The starting design was a 94-residue minibinder with four helices, modelled against the gamma-butyrobetaine hydroxylase-like N-terminal domain-containing protein from Gammaproteobacteria. None of these binders was made or tested; all structures and binding effects are predictions.

Target sequence: MNLPGNCPAPLAIRNRRNTRSLVIQWTETDAHEISWIELRGSCPCAGCRANRLRGNISLVAEDIAITAIHHMGYGVQLVFSDGHDRGIFPWVYLAKKRC

Starting design: DLIKLSIELEKAAKELIKAGDEIYNKNYSYSEISEKLMKKLIIIYKKFLKAFKSDKNKKLYEKYKNKFSDDPYYVFFMIFDIIDFDKEIRKELQ

Folding the sequences together gives this model.
Amino acid sequence: MNLPGNCPAPLAIRNRRNTRSLVIQWTETDAHEISWIELRGSCPCAGCRANRLRGNISLVAEDIAITAIHHMGYGVQLVFSDGHDRGIFPWVYLAKKRC
Amino acid sequence: DLIKLSIELEKAAKELIKAGDEIYNKNYSYSEISEKLMKKLIIIYKKFLKAFKSDKNKKLYEKYKNKFSDDPYYVFFMIFDIIDFDKEIRKELQ
């Protein structure tokens, strides 16, 4: 796996309240939308990963929201309304979540 | 030594976080300095894991192994967790 800095940053990242989603504008014509629930449920931090490896089902509040986005150069830290702030989402990780 | 490597790992993680904040706040593109710090972090993480997996630390490793990954690139996902876990590991060894 390459260093996360090898994946270019998107042109923009927008937090959309009306759709409860994050919109990642990779290029002028290439955008990707990921729900807040999916982002929280797939949080790649060590604690969330360990919980999934134990076989636990991730229970995400239906009203979960992203309350802050902090840029990290190679990705973003997402802060959630449940107080979860450990999640670093590298651009390479977000690019793989396209579907 | 696991304690010494955990301190180095925490320092390297904090350096990368600080560099990311500076790049973003100054509207710079991702730089050679950030790549250098990422390479430094991955090297220290590999050394830390090797020490953590040694027979000397086997019981401690079994307790925390699900919070770490053998894929060294995973360190970039867990940078804030690293700071917390390094402190926990050092407490366990006291």

Helix 4 supplied most of the interface. Binder Y73 and F76 lay against the target's N-terminal residues, binder F77 against target P44, P90 and Y93, and binder F80 against target M72, Q77 and I88. Binder Y74 and D81 hydrogen-bonded to the backbone of the target's P44–A46 loop, while binder D84 formed a salt bridge with target R86. The other helices and the connecting loops added contacts around this core.

## Variant 1: I79→L

Binder I79, in helix 4, only grazed target Y74 and I88. On a quick computational pass, I79→L seemed to help binding, and it became the running best. Leucine settled against both residues, suggesting that moving the branch farther from the backbone suited this hydrophobic patch.

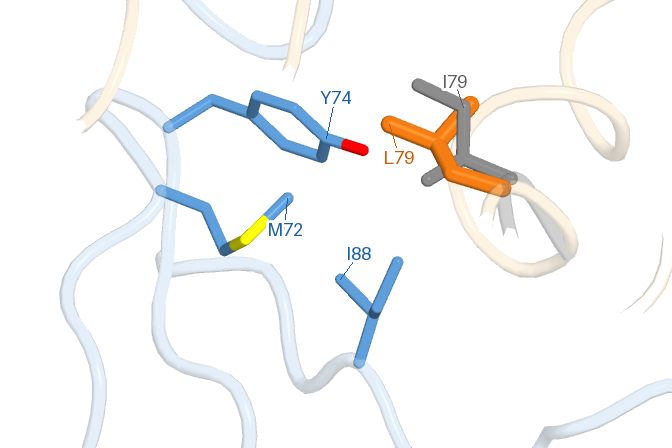
I79→L with target M72, Y74 and I88, showing the old side chain in gray, the new one in orange and target residues in blue. These views use one predicted model apiece and draw its polar contacts as dashes; the text goes by what most predictions agree on, which may be fewer bonds.

## Variant 2: S29→T

Binder S29 sat in a loop with no lasting target contact. The variant's predicted affinity stayed about level with the running best, and serine was kept. Threonine did not engage the target either, which probably explains why its extra methyl group mattered little.

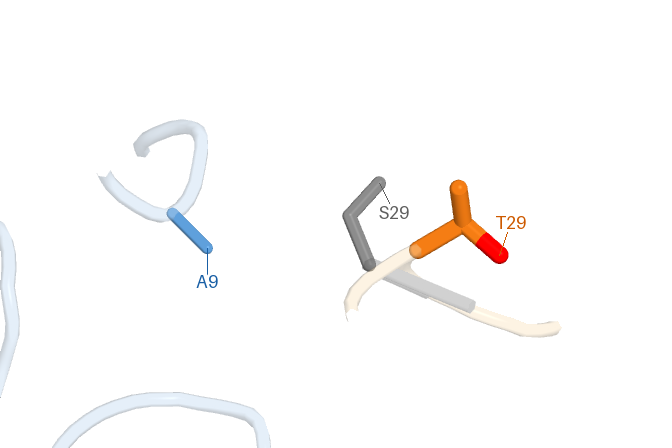
S29→T with target A9.

## Variant 3: F68→D

Binder loop residue F68 made a backbone hydrogen bond to target R49. F68→D was predicted to weaken binding greatly and was dropped. The variant could not be placed reliably on the target. Aspartate can make the same backbone bond, so the aromatic ring may have been needed to support the binder's own loop.

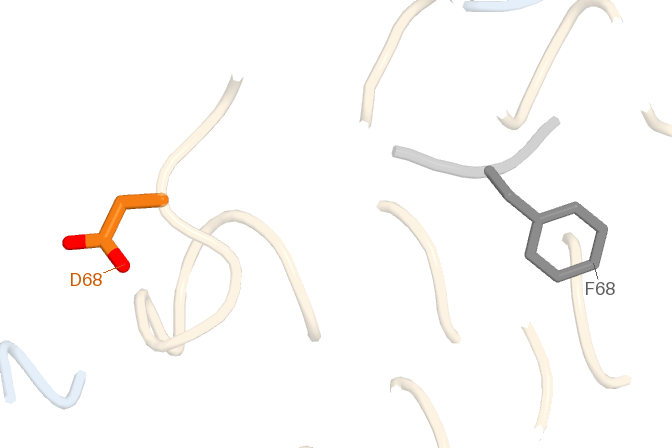
F68→D laid onto the earlier design's pose, with no target residue near enough to draw.

## Variant 4: E32→K + F77→Y

Binder E32, in helix 2, had no regular target partner, while F77 in helix 4 rested on target P44, P90 and Y93. E32→K + F77→Y was expected to leave the binder holding the target more tightly, and both mutations joined the running best.

Tyrosine kept the same partners, and lysine gained none. Elsewhere, binder E35 lost target L3, binder N66 lost target A50, and binder Y74 lost its hydrogen bond to target C45. These changes do not explain the gain, and neither mutation can be credited alone.

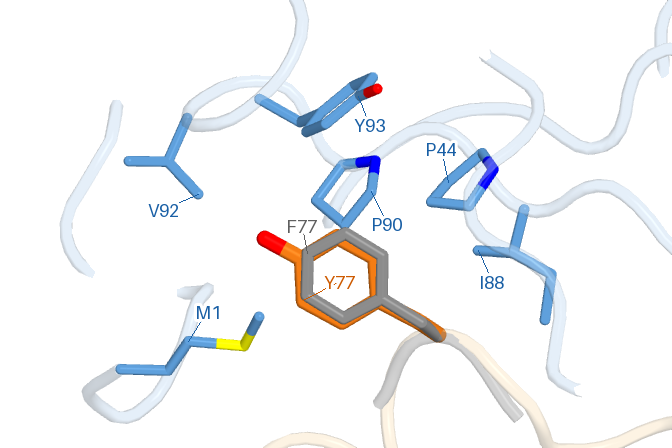
F77→Y with target M1, P44, I88, P90, V92 and Y93.

## Variant 5: Y73→W

Binder Y73, in helix 4, lay across target M1, N2 and L3. Y73→W weakened predicted binding and was set aside. Tryptophan contacted target L3 and P4 instead. Binder Y74 gained hydrogen bonds to the backbone of target C45 and A46, but binder D81 lost a salt bridge with target R86. The larger ring may have fitted the target's N-terminus less well.

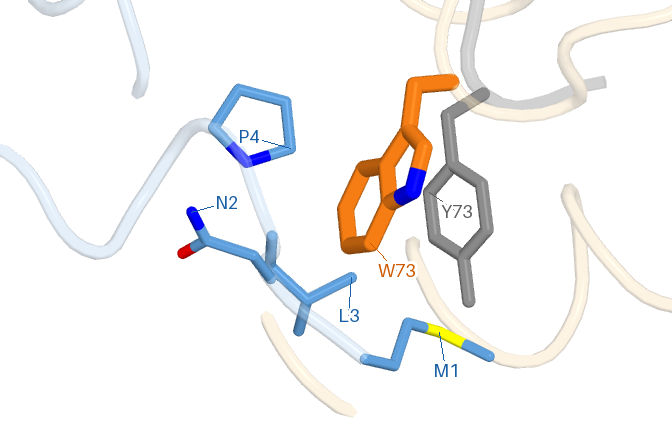
Y73→W with target M1, N2, L3 and P4.

## Variant 6: Y74→D

Binder Y74, in helix 4, hydrogen-bonded to the backbone of target P44 and leaned on target R49. The model suggested that Y74→D left affinity lower than before, so tyrosine stayed. Aspartate formed a salt bridge with target R49 but lacked the backbone bond, and binder Y30 lost target G5. The charge pair apparently could not replace tyrosine's reach and packing surface.

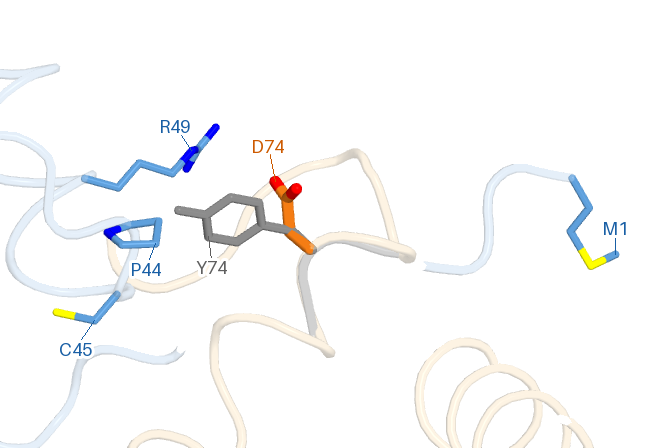
Binder Y74→D with target M1, P44, C45 and R49.

## Variant 7: Y64→F + Y73→E

Binder Y64, in helix 3, made no consistent target contact, whereas Y73 covered target M1, N2 and L3. In the prediction, Y64→F + Y73→E seemed to hurt binding, and neither mutation was kept. Phenylalanine remained unengaged, and glutamate retained target M1 and N2 but lost L3. Losing that hydrophobic contact may have outweighed gains elsewhere, including binder N66 against target A50 and L53, although the mutations were not separated.

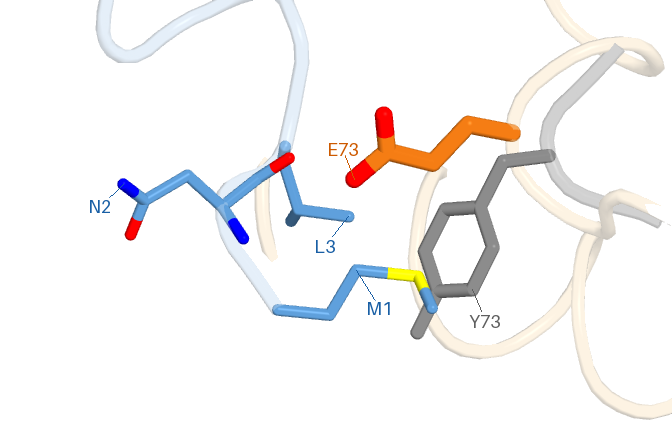
Y73→E with target M1, N2 and L3.

## Variant 8: I17→F

Binder I17, in helix 1, sat against target M72. The I17→F variant's computed affinity sank below the running best, which was retained. Phenylalanine reached target H70 as well as M72, but binder F80 lost target M72 and binder D81 lost its salt bridge to target R86. Despite some new contacts elsewhere, the added bulk may have disturbed the seating of helix 4.

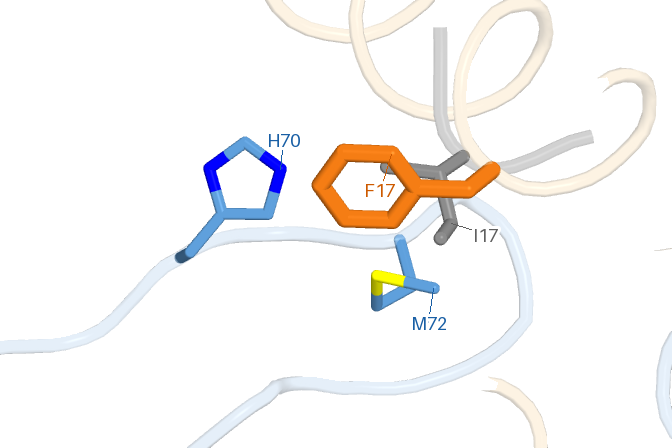
I17→F with target H70 and M72.

## Variant 9: I17→E

This mutation put a charge where binder I17 met target M72. I17→E was predicted to weaken binding sharply and was discarded. Glutamate only brushed the methionine, and gains at binder N66 and Y74 did not compensate. Together with the phenylalanine result, this suggests that the site prefers a medium-sized hydrophobic side chain.

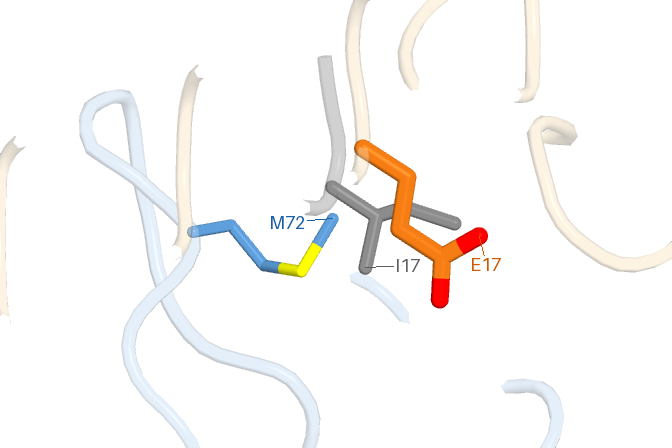
I17→E with target M72.

## Variant 10: F68→R + F76→I

Binder F68 now only skimmed target R49. Binder F76, in helix 4, nestled against target L3, P4 and Y74, with a backbone hydrogen bond to that tyrosine. F68→R + F76→I was expected to leave the binder holding on far less tightly, and the pair was dropped.

Arginine found no stable partner, while isoleucine lost target L3 but kept the other contacts. Reduced hydrophobic coverage, a disturbed binder loop or both could have been responsible.

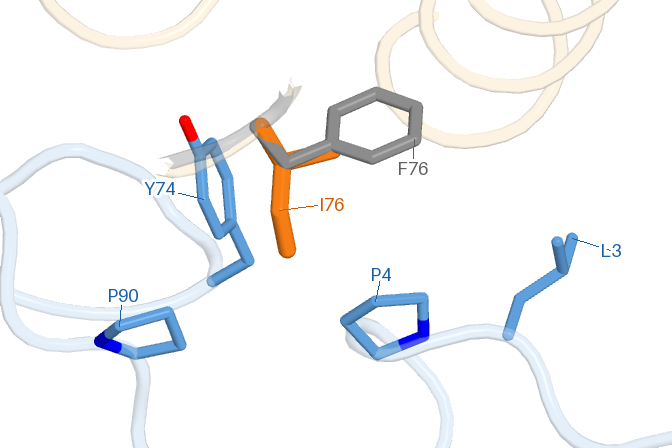
F76→I with target L3, P4, Y74 and P90.

## Variant 11: L79→E

In the running best, binder L79 rested against target I88. L79→E severely weakened predicted binding, so leucine stayed. No dependable bound arrangement emerged. A likely reason is the cost of stripping water from a carboxylate to place it against a hydrophobic surface.

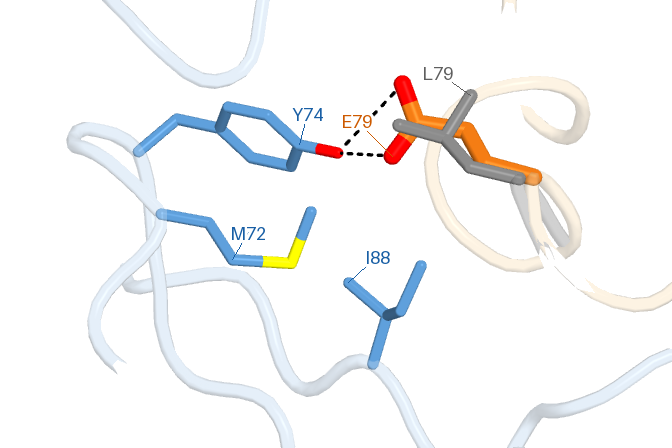
L79→E with target M72, Y74 and I88.

## Variant 12: F68→W

Binder F68, in marginal contact with target R49, received a larger aromatic ring. The model suggested that F68→W left affinity lower than before, and it was not adopted. Tryptophan made a backbone hydrogen bond to target R49, so the contacts do not explain the loss. Phenylalanine may simply fit the binder's own loop better.

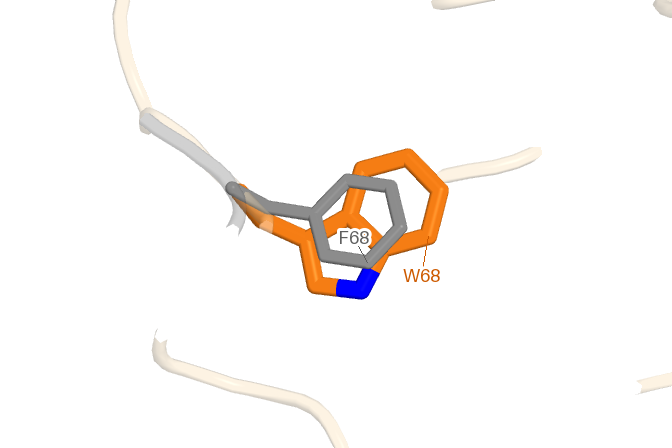
F68→W, with no target residue close enough to show.

## Variant 13: L79→M

Binder L79, against target I88, was exchanged for an unbranched hydrophobic residue. On a quick computational pass, L79→M seemed to hurt binding and was left out. Methionine touched both target Y74 and I88, but binder I17 lost target M72. With isoleucine and glutamate also faring worse than leucine, this position probably depends on shape as well as hydrophobicity.

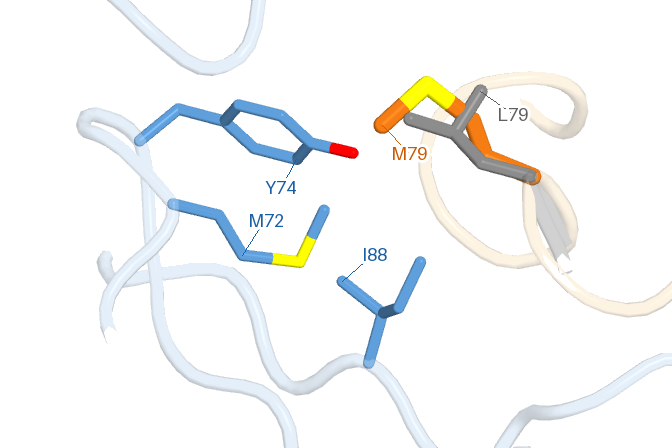
L79→M with target M72, Y74 and I88.

## Variant 14: F80→D + D84→I

In helix 4, binder F80 covered target M72, Q77 and I88 and made a backbone hydrogen bond to target R86, the salt-bridge partner of binder D84. The variant's predicted affinity sank far below the running best, and both mutations were discarded. Its position on the target was uncertain. Removing an aromatic anchor and a charge pair could each be costly, but their shares cannot be assigned.

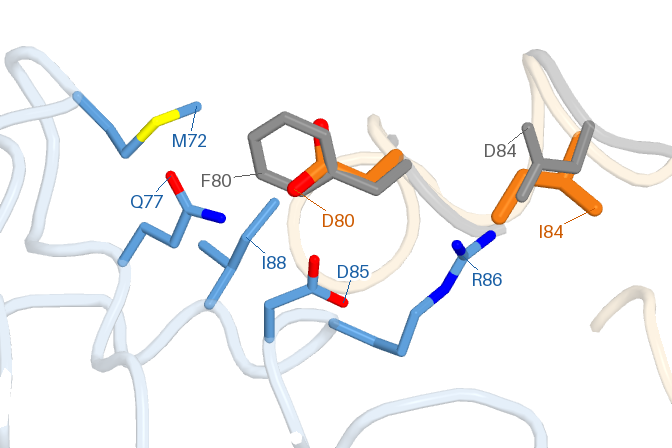
F80→D + D84→I laid onto the earlier design's pose, with target M72, Q77, D85, R86 and I88.

## Variant 15: S69→W

Binder loop residue S69 scarcely reached target R49. S69→W was predicted to weaken binding and was not carried forward. Tryptophan spread over target A46, R49, A50 and L53, while binder Y30 lost target G5. Accommodating the ring may have shifted the binder enough to outweigh the added packing.

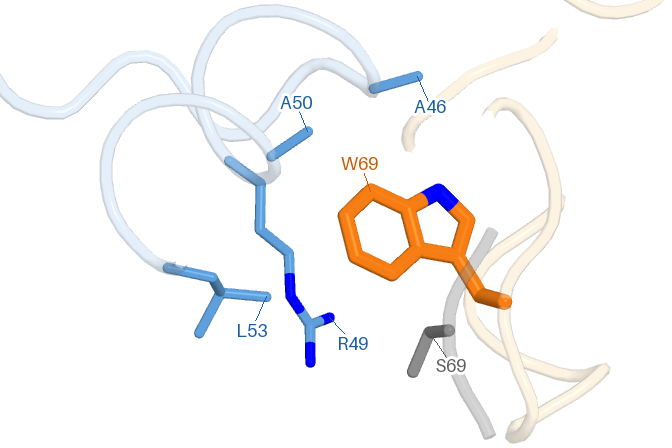
S69→W with target A46, R49, A50 and L53.

## Variant 16: D81→Q

Binder D81, in helix 4, touched target A46, hydrogen-bonded to its backbone and formed a salt bridge with target R86. D81→Q was expected to leave the binder attached less tightly, so aspartate stayed. Glutamine lay against target C45 and A46, and binder L79 gained target Y74, but both polar interactions disappeared. The short, charged side chain probably suited this spot between a backbone and an arginine.

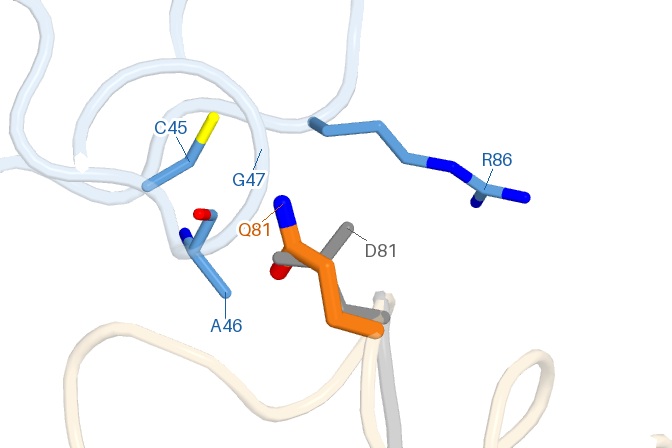
D81→Q with target C45, A46, G47 and R86.

## Variant 17: D71→W

Binder D71, in the loop before helix 4, had no persistent target contact. D71→W strengthened predicted binding and joined the running best. Tryptophan had no persistent contact either. Binder N66 gained a backbone hydrogen bond to target R49 and contact with target A50, and binder Y74 regained its bond to target C45. Meanwhile, target R86 lost its hydrogen bond with binder F80 and its salt bridge with binder D81. An indirect effect on the loop is plausible, but the contacts do not settle the cause.

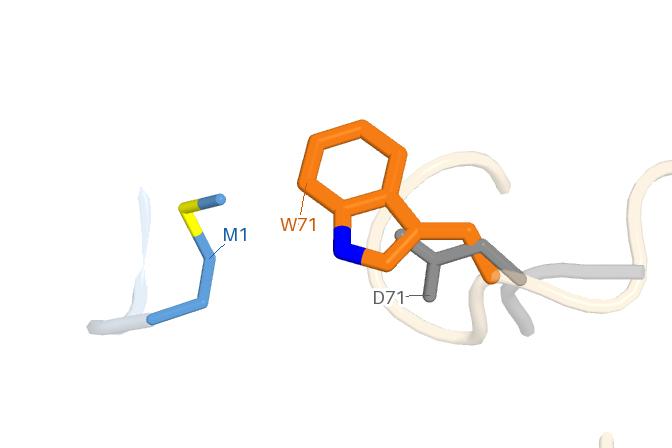
D71→W with target M1.

## The final design

The best design overall carried E32→K + D71→W + F77→Y + I79→L. It was predicted to bind far better than the start, with a confidently modelled interface.

Final sequence: DLIKLSIELEKAAKELIKAGDEIYNKNYSYSKISEKLMKKLIIIYKKFLKAFKSDKNKKLYEKYKNKFSDWPYYVFYMLFDIIDFDKEIRKELQ

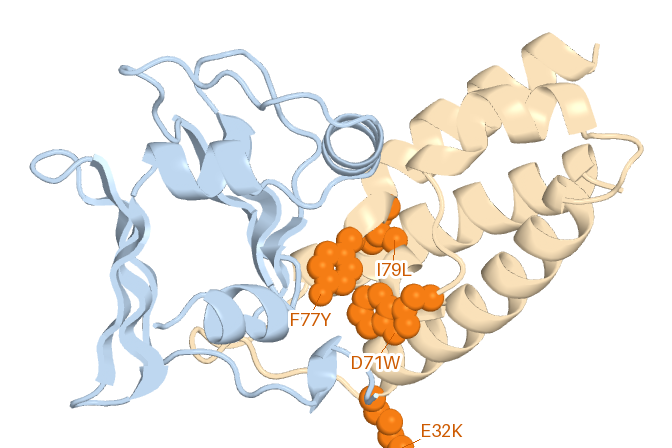
The whole final complex, with the target in pale blue, the binder in pale orange and side chains that differ from the start as orange spheres.

## What this target wants from a binder

The predictions favored an interface carried by an aromatic-rich helix 4. Binder Y73 and F76 covered the target's N-terminus, binder Y77 met target P44, P90 and Y93, and binder F80 covered target M72 and I88. Positions 76, 77 and 80 were changed only in pairs, so their individual preferences are less certain. Among the residues tried, the best aliphatic fits were leucine at binder position 79 and isoleucine at 17.

For polar contacts, the predictions favored binder Y74 and D81 against the backbone of target P44–A46, with binder D84 retained opposite target R86. In the loop before helix 4, they favored F68, a small residue at 69 and W71, possibly for their effects on the binder's shape.

They disfavored negative charge at binder positions 17, 68 and 79, larger rings at 17, 68 and 73, and tryptophan at 69. Extra contacts alone were a poor guide, since several side chains touched more of the target while predicted binding fell.